Client: What stands out in this site is an acid, an aspartate near the end of a helix, with mostly greasy or small residues around it. It belongs to a YciI family protein from Actinomycetota, and the binder is a nanobody. Here are both chains.

Target sequence: MQYVMFMIPSVYGSADADEMPSPEMVDAMMTYNQELADAGVLESLNGLHPPTAGVQVRFGADGSSVSEMESAGAVGGYWILNVSSHEAAVEWARRCPALPGDVLELRQIQQMDDFPEDVQDVVAGYDL

Starting nanobody: QVQLQESGGGLVQAGGSLRLSCAASGSTGNIYSMGWYRQAPGKQRELVAHSTKDGSLKYADSVKGRFTISRDNAKNTVYLQMNSLKPEDTAVYYCNAQERHSPFRMRAYWGQGTQVTVSS

Computed backbone of the complex, before any changes:
């Protein structure tokens, strides 16, 4: 089973939203990432630039518009996890060296078998 | 993209030896570590051994002294010499490569797996 685990830092709701993490925080997170890797759970991870460097494209009836995004509640990075169960994913999330106010959001990644047969037939027509 | 190809599995009697190989191909320039994991039926995948680019080695306690990992950087190939095999070593063995682009950009690659069966 694959899960995406989004990190939603509480600091994005404050004036410090674009501060770089301290060496101590990096070390704690790298230790956690090593534990994930050693367990065979870590498929990938990506840290993102702060939301102050991000944009949103919104679609309406008359086309699209581009705007700066709000920092509060923005994703700071994500992991893709290979786990045997939902409960295993939750247990790994609880072990993350997150700060008070941080949120980890876990979402299961869809597979082809999650879709109706008519949708699967459409996709089978592409060499992507 | 990195592709991993395992070989060397099979059936062996307890006390015997096998040597696993895994060759990496494709865009291999950012591979930081290569190694082996195993999964027995009904169990979670577990680390067996891995070797990092800087020469650090790690072994599971259950295989220390019996298994030896080695790496040929010129061939992008990792080997696992398995001696004194026990029935408990029976599993599918997976080659793994870990790509590291930055402190917060990593990706794992997995081989298809090779069956190792140790009969008593």
């Amino acid at each position: 089973m694959q899960y995406v685990m989004f990190m939603i830092p509480s600091v994005y709701g404050s004036a410090d939203a674009d501060e770089m993490p301290s060496p101590e925080m990096v070390d704690a997170m790298m230790t956690y990432n090593q534990e994930l890797a050693d367990a065979g759970v870590l498929e990938s991870l990506n840290g993102l630039h702060p939301p102050t460097a991000g944009v949103q494209v919104r679609f309406g009836a008359d086309g699209s518009s581009v705007s700066e995004m709000e920092s509060a509640g923005a994703v700071g990075g994500y992991w893709i996890l290979n786990v045997s169960s939902h409960e295993a994913a939750v247990e790994w999330a609880r072990r993350c060296p997150a700060l008070p106010g941080d949120v980890l959001e876990l979402r299961q990644i869809q597979q082809m078998d999650d879709f109706p047969e008519d949708v699967q037939d459409v996709v089978a027509g592409y060499d992507l | 993209q990195v592709q991993l190809q395992e070989s060397g599995g099979g059936l062996v009697q307890a006390g015997g030896s096998l040597r696993l190989s895994c060759a990496a191909s494709g865009s291999t320039g950012n591979i930081y570590s290569m190694g082996w994991y195993r999964q027995a039926p009904g169990k979670q995948r577990e680390l067996v051994a891995h070797s990092t680019k800087d020469g650090s080695l790690k072994y599971a306690d259950s295989v220390k002294g019996r298994f030896t990992i080695s790496r040929d950087n010129a061939k992008n190939t990792v080997y696992l010499q398995m001696n004194s095999l026990k029935p408990e070593d029976t599993a599918v063995y997976y080659c793994n490569a870990q790509e590291r682009h930055s402190p917060f950009r990593m990706r794992a690659y997995w081989g298809q797996g090779t069956q190792v069966t140790v009969s008593s």

Client: How does the starting design meet that acid?

Consultant: The acid is D38 of the target, and the binder's K58, in CDR2, forms a salt bridge with it. The rest of the site is the target's helix from V26 to A39 and its strand from E43 to G47. CDR3 covers both: F104 packs on V26 and M29, while F104, M106 and A108 form backbone H-bonds with the strand. Numbers simply count along each chain, not by an antibody scheme. Every structure and every verdict on binding here is computed; nothing has been measured.

Client: The first step changes CDR3 three times: Q98M, M106Q and R107K. Q98 only grazes the target's A37, M106 packs on M30 and L45, and R107 packs on S44. What happens?

Consultant: Together they are predicted to stabilize the complex, so all three join the parent sequence. M98 now packs on the target's L42, K107 adds a salt bridge with E43, and Q106 keeps the backbone H-bond and packing at L45 but gives up M30. H50 in CDR2 also gains an H-bond to D38. A greasy side chain beside L42 probably helps, but the step cannot divide the credit.

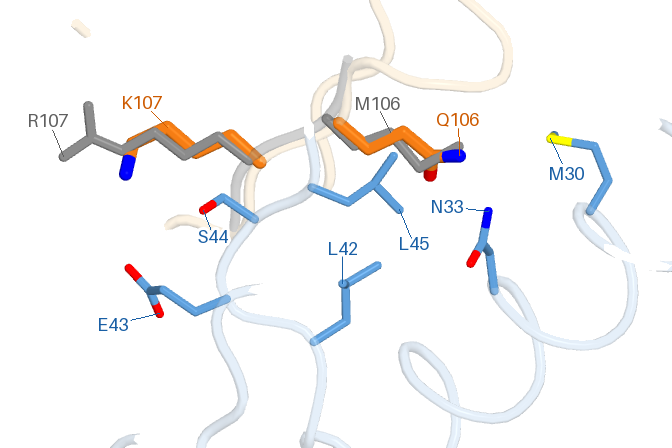
M106Q and R107K in close-up, old side chains gray, new ones orange, and target residues including M30, E43, S44 and L45 blue. In every panel, a dashed line is a polar contact in that particular model; the description keeps to bonds found in a majority of the models.

Client: Next is Q106R. Q106 holds L45 on the target's strand through its backbone and by packing. Does a longer, charged side chain do better there?

Consultant: No, predicted binding is reduced, and Q106 stays. R106 keeps both contacts with L45 and adds packing on L42, yet H50 loses its H-bond to D38 and K107 its packing on S44. A charge beside two leucines is probably a poor match.

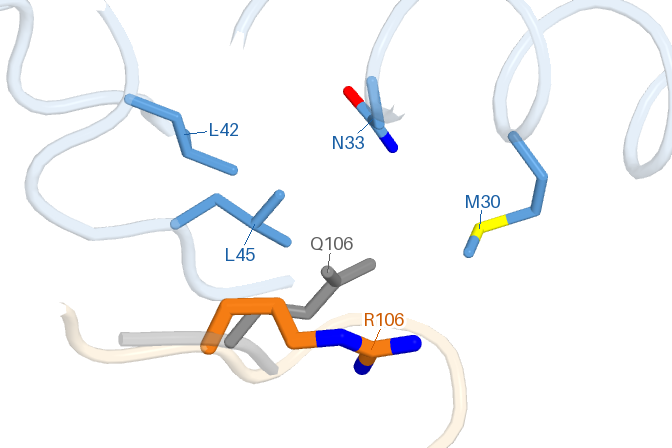
Q106R in close-up, with the target's M30, N33, L42 and L45.

Client: R105Q removes a positive charge next door. R105 makes only slight contact with the target's L45 and N46. Does the charge matter?

Consultant: Apparently not. Predicted binding is about unchanged, and Q105 touches the same two residues just as lightly. With so little contact at stake, the side chain probably has little influence. The parent sequence keeps R105.

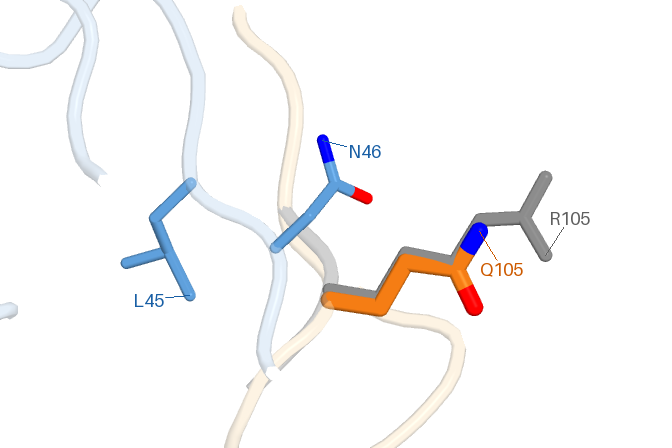
R105Q in close-up, with the target's L45 and N46.

Client: What about R100K, also in CDR3? R100 lightly touches M30 and Q34 on the target's helix, and the mutation preserves the charge.

Consultant: It is predicted to destabilize the complex, so R100 remains. K100 still brushes M30 but no longer reaches Q34. Since the charge is the same, the difference may lie in arginine's larger head group.

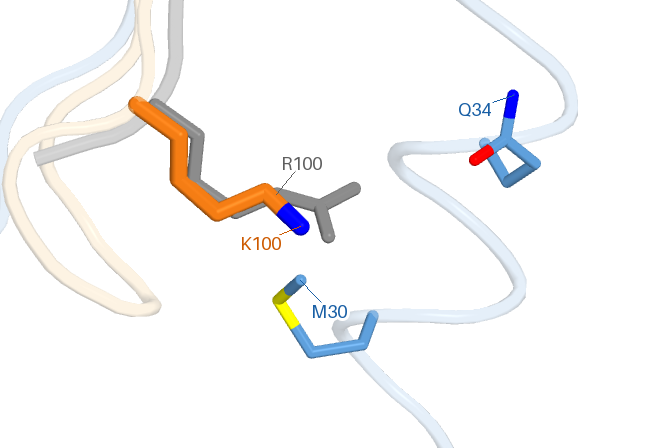
R100K in close-up, with the target's M30 and Q34.

Client: K53S is in CDR2, where K53 has no steady contact with the target. Can a mutation there change anything?

Consultant: In the predictions, yes: binding is improved, and S53 enters the parent sequence. S53 has no steady contact with the target either, so the contacts do not explain the gain.

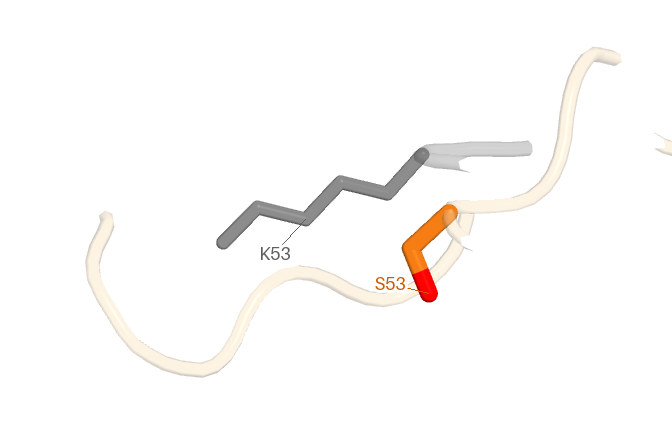
K53S in close-up, with no target residue near enough to be drawn.

Client: F104I goes to the middle of CDR3. F104 packs on the target's V26 and M29 and has a backbone H-bond with G47. Is another greasy residue good enough?

Consultant: Far from it. The mutation is predicted to destabilize the complex severely, and F104 stays. The model does not settle on a reliable pose for this variant, so no new contacts can be described. Isoleucine is greasy too, but it lacks the broad aromatic ring, which probably matters against V26 and M29.

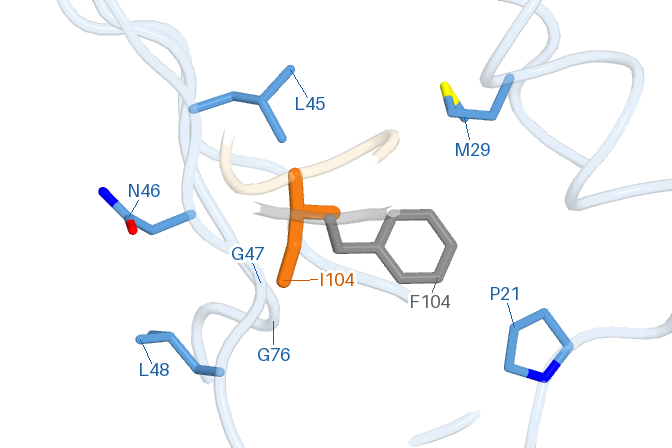
F104I in close-up, laid onto the earlier design's pose, with target residues including P21, M29 and G47.

Client: A108T adds a little bulk and a hydroxyl. A108 packs on the target's E43 and shares a backbone H-bond with it. Is there room for more?

Consultant: The prediction says not: binding is strongly reduced, and A108 is kept. T108 even gains side-chain H-bonds to the backbone of L42 and E43. Elsewhere, though, Y37 and H50 lose their H-bonds to D38, and M98 shifts from L42 to A37. The extra bulk probably disturbs the fit by more than the new bonds repay.

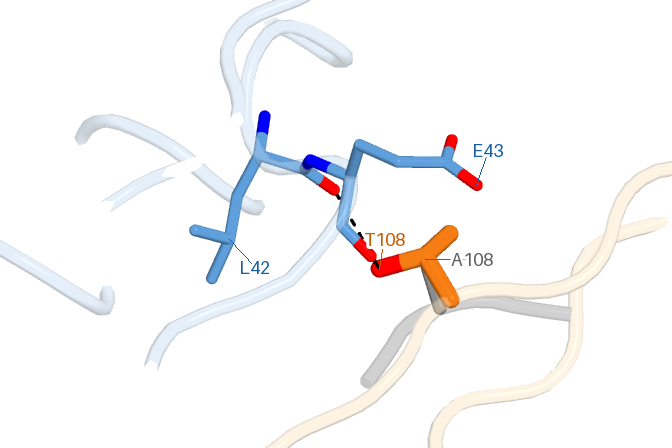
A108T in close-up, with the target's L42 and E43.

Client: Then K107H. In the current model K107 packs on the target's S44, and the salt bridge with E43 is no longer listed. Does histidine serve as well?

Consultant: About as well; predicted binding is essentially unchanged. H107 packs on S44 in the same way, though P103 loses its packing on V26. The shared contact with S44 may be what counts here. K107 stays in the parent sequence.

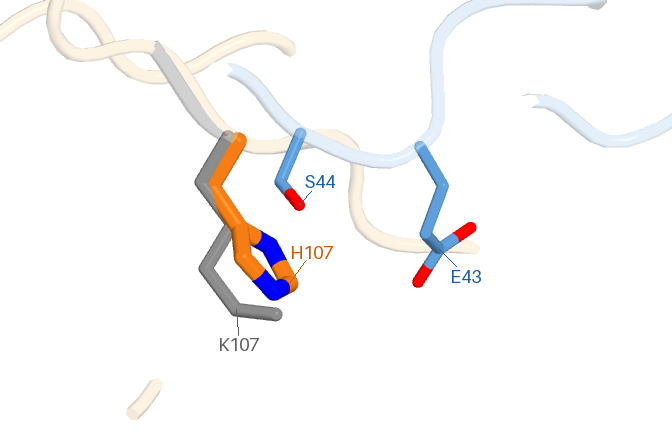
K107H in close-up, with the target's E43 and S44.

Client: P103M replaces a compact proline with a long, flexible side chain. P103 packs on V26 and M30 of the target's helix. What does the swap do?

Consultant: It is predicted to destabilize the complex, so P103 stays. M103 still packs on V26 and M30, but its neighbor F104 loses V26 and M29 and packs on G47 instead. The likely cost is that displaced aromatic ring.

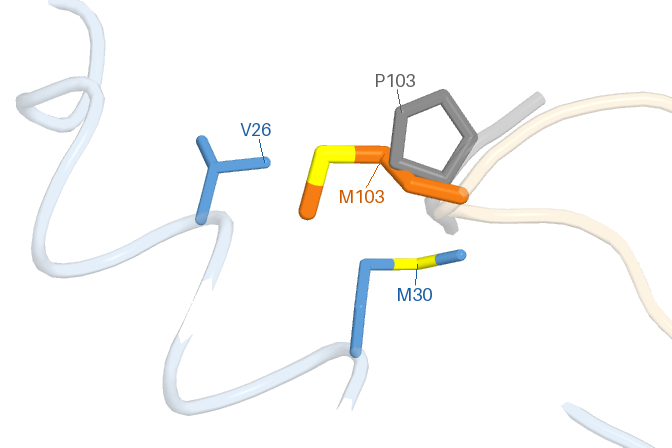
P103M in close-up, with the target's V26 and M30.

Client: The next step combines R100I, F104M and Q106M. R100 packs on the target's M30, F104 on V26 and M29, and Q106 on L45. The two backbone H-bonds, F104 to G47 and Q106 to L45, are also in play.

Consultant: Predicted binding is sharply reduced, and none of the three is adopted. Both backbone H-bonds survive, and M106 packs on M30, N33 and L45. But I100 has no steady contact and M104 no longer packs on V26 or M29. Losing the aromatic ring is a plausible cause, though the step cannot separate the three.

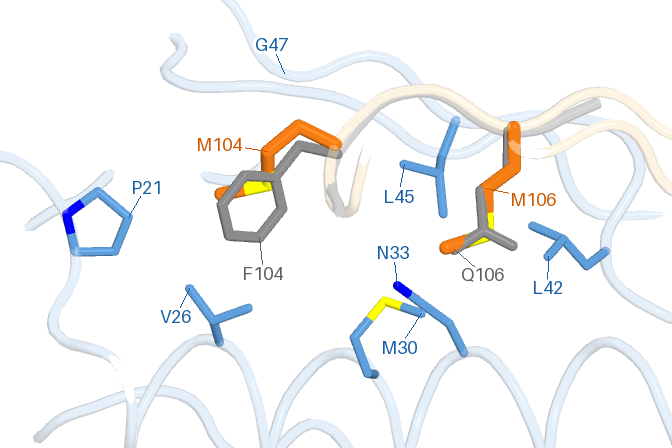
Q106M and F104M in close-up, with target residues including V26, M30, L45 and G47.

Client: Y32N is in CDR1. Y32 only skims the target's Q34 and A37. Is it dispensable?

Consultant: Not according to the model, which gives reduced predicted binding, so Y32 is retained. N32 has no steady contact. Y37 and H50 also lose H-bonds to D38, and R100 its packing on M30, while K58 gains packing on D38. Asparagine is probably too small to replace the tyrosine.

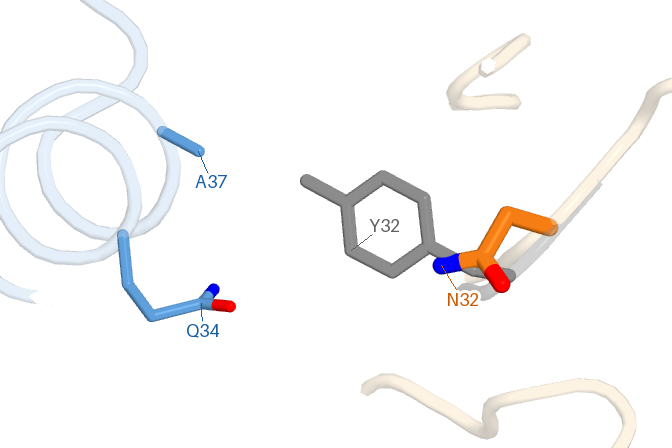
Y32N in close-up, with the target's Q34 and A37.

Client: Back to CDR2 for T52Q. T52 has no steady contact with the target. What can a longer polar side chain do?

Consultant: It is predicted to stabilize the complex, and Q52 joins the parent sequence. Q52 forms an H-bond to the target's Q34. The extra length probably lets one polar side chain meet another.

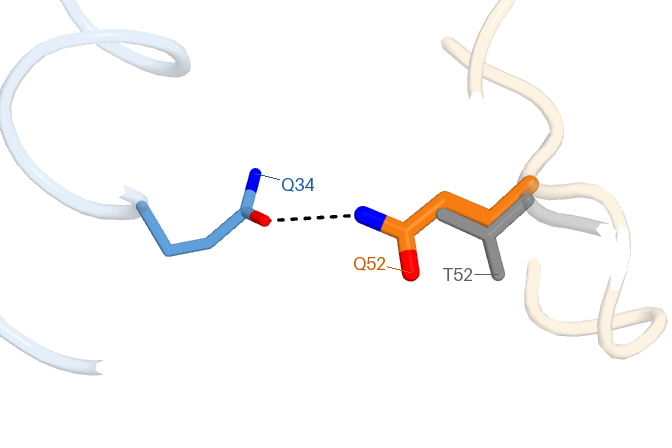
T52Q in close-up, with the target's Q34.

Client: Now P103T, F104M and A108R together. P103 packs on V26 and M30 of the target; F104 packs on P21, V26 and M29 and pairs with G47; A108 packs on E43 and pairs with it.

Consultant: The trio is predicted to destabilize the complex badly, and the parent sequence is unchanged. R108 gains H-bonds to the backbone of A37 and L42, and W110 one to E43. Against that, T103 loses V26, M104 loses P21, V26 and M29, and W110 no longer packs on G40. The lost greasy packing may outweigh the new polar contacts, but no single mutation can be blamed.

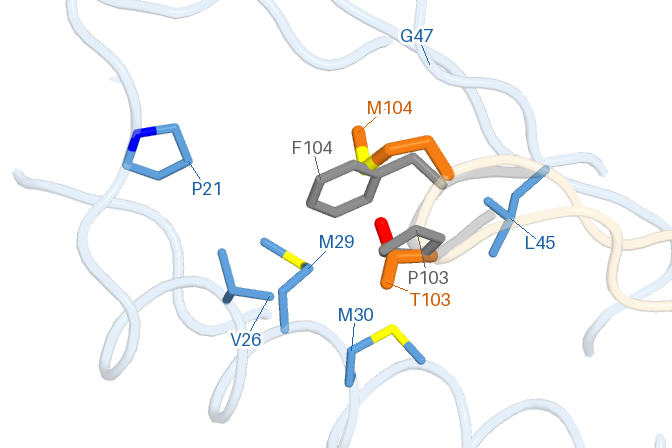
F104M and P103T in close-up, with target residues including P21, V26, M29 and M30.

Client: Another trio: Y32F, K58N and F104L. Y32 skims the target's Q34 and A37, K58 holds the salt bridge with D38, and F104 packs on P21, V26 and M29.

Consultant: Predicted binding again falls steeply, and all three are set aside. F32 and N58 have no steady contact, so the salt bridge is gone. L104 keeps the backbone H-bond with G47 and packs there, but not on P21, V26 or M29. Losing a charge pair and an aromatic ring could each hurt; the step does not show how much.

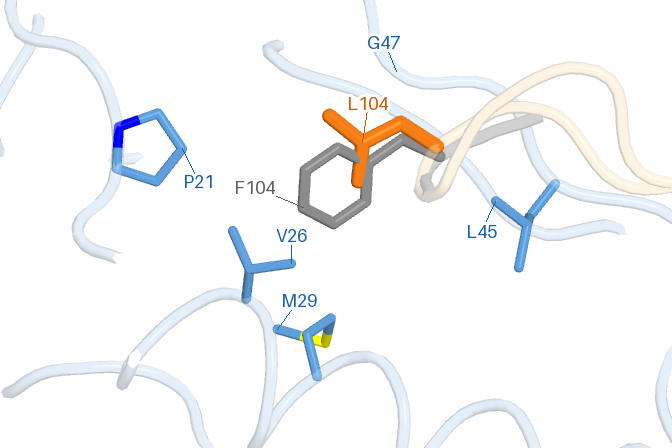
F104L in close-up, with target residues including P21, V26, M29 and G47.

Client: And M98L? M98 packs on the target's L42, and leucine is greasy as well.

Consultant: Even so, predicted binding is reduced, and M98 stays. L98 packs on A37 rather than L42. Leucine's shorter side chain may be why it misses L42.

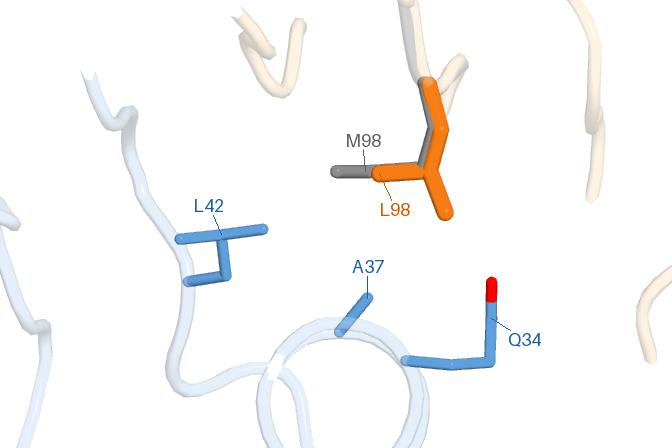
M98L in close-up, with the target's Q34, A37 and L42.

Client: So which design comes out on top?

Consultant: The parent sequence as it now stands, with Q98M, M106Q, R107K, K53S and T52Q. Its predicted binding is much improved over the start, and its modelled interface is confident.

Final nanobody: QVQLQESGGGLVQAGGSLRLSCAASGSTGNIYSMGWYRQAPGKQRELVAHSQSDGSLKYADSVKGRFTISRDNAKNTVYLQMNSLKPEDTAVYYCNAMERHSPFRQKAYWGQGTQVTVSS

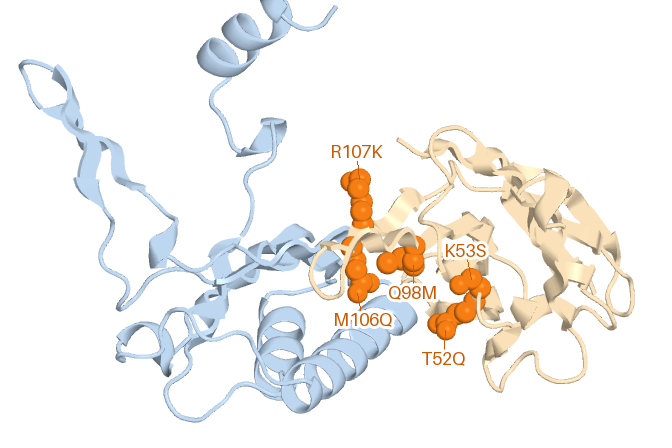
The whole final complex, target pale blue and nanobody pale orange, with the side chains that differ from the start as orange spheres.

Client: What does this target want from a binder?

Consultant: The predictions favor an aromatic residue at 104, against the target's P21, V26 and M29. Isoleucine alone fails there, and methionine and leucine fail in combinations. They favor a small residue at 108, beside E43: threonine alone does badly despite extra H-bonds, as does arginine within a trio. Proline suits 103, where methionine disturbs F104.

At 98, methionine is favored over leucine for reaching L42. At 100, arginine is favored over lysine, so positive charge alone is not enough near M30 and Q34. At 106, avoid arginine; whether glutamine beats methionine is open, because those two were only exchanged alongside other mutations.

In CDR2, glutamine at 52 is favored for reaching Q34, and serine at 53 for reasons the contacts do not show. Keep K58 opposite D38 as a sensible charge pair, though its loss was never tested alone. Y32 is worth keeping too, since asparagine is predicted to be worse. Positions 105 and 107 look tolerant, at least to glutamine and histidine respectively, so they are the places to make changes for other reasons.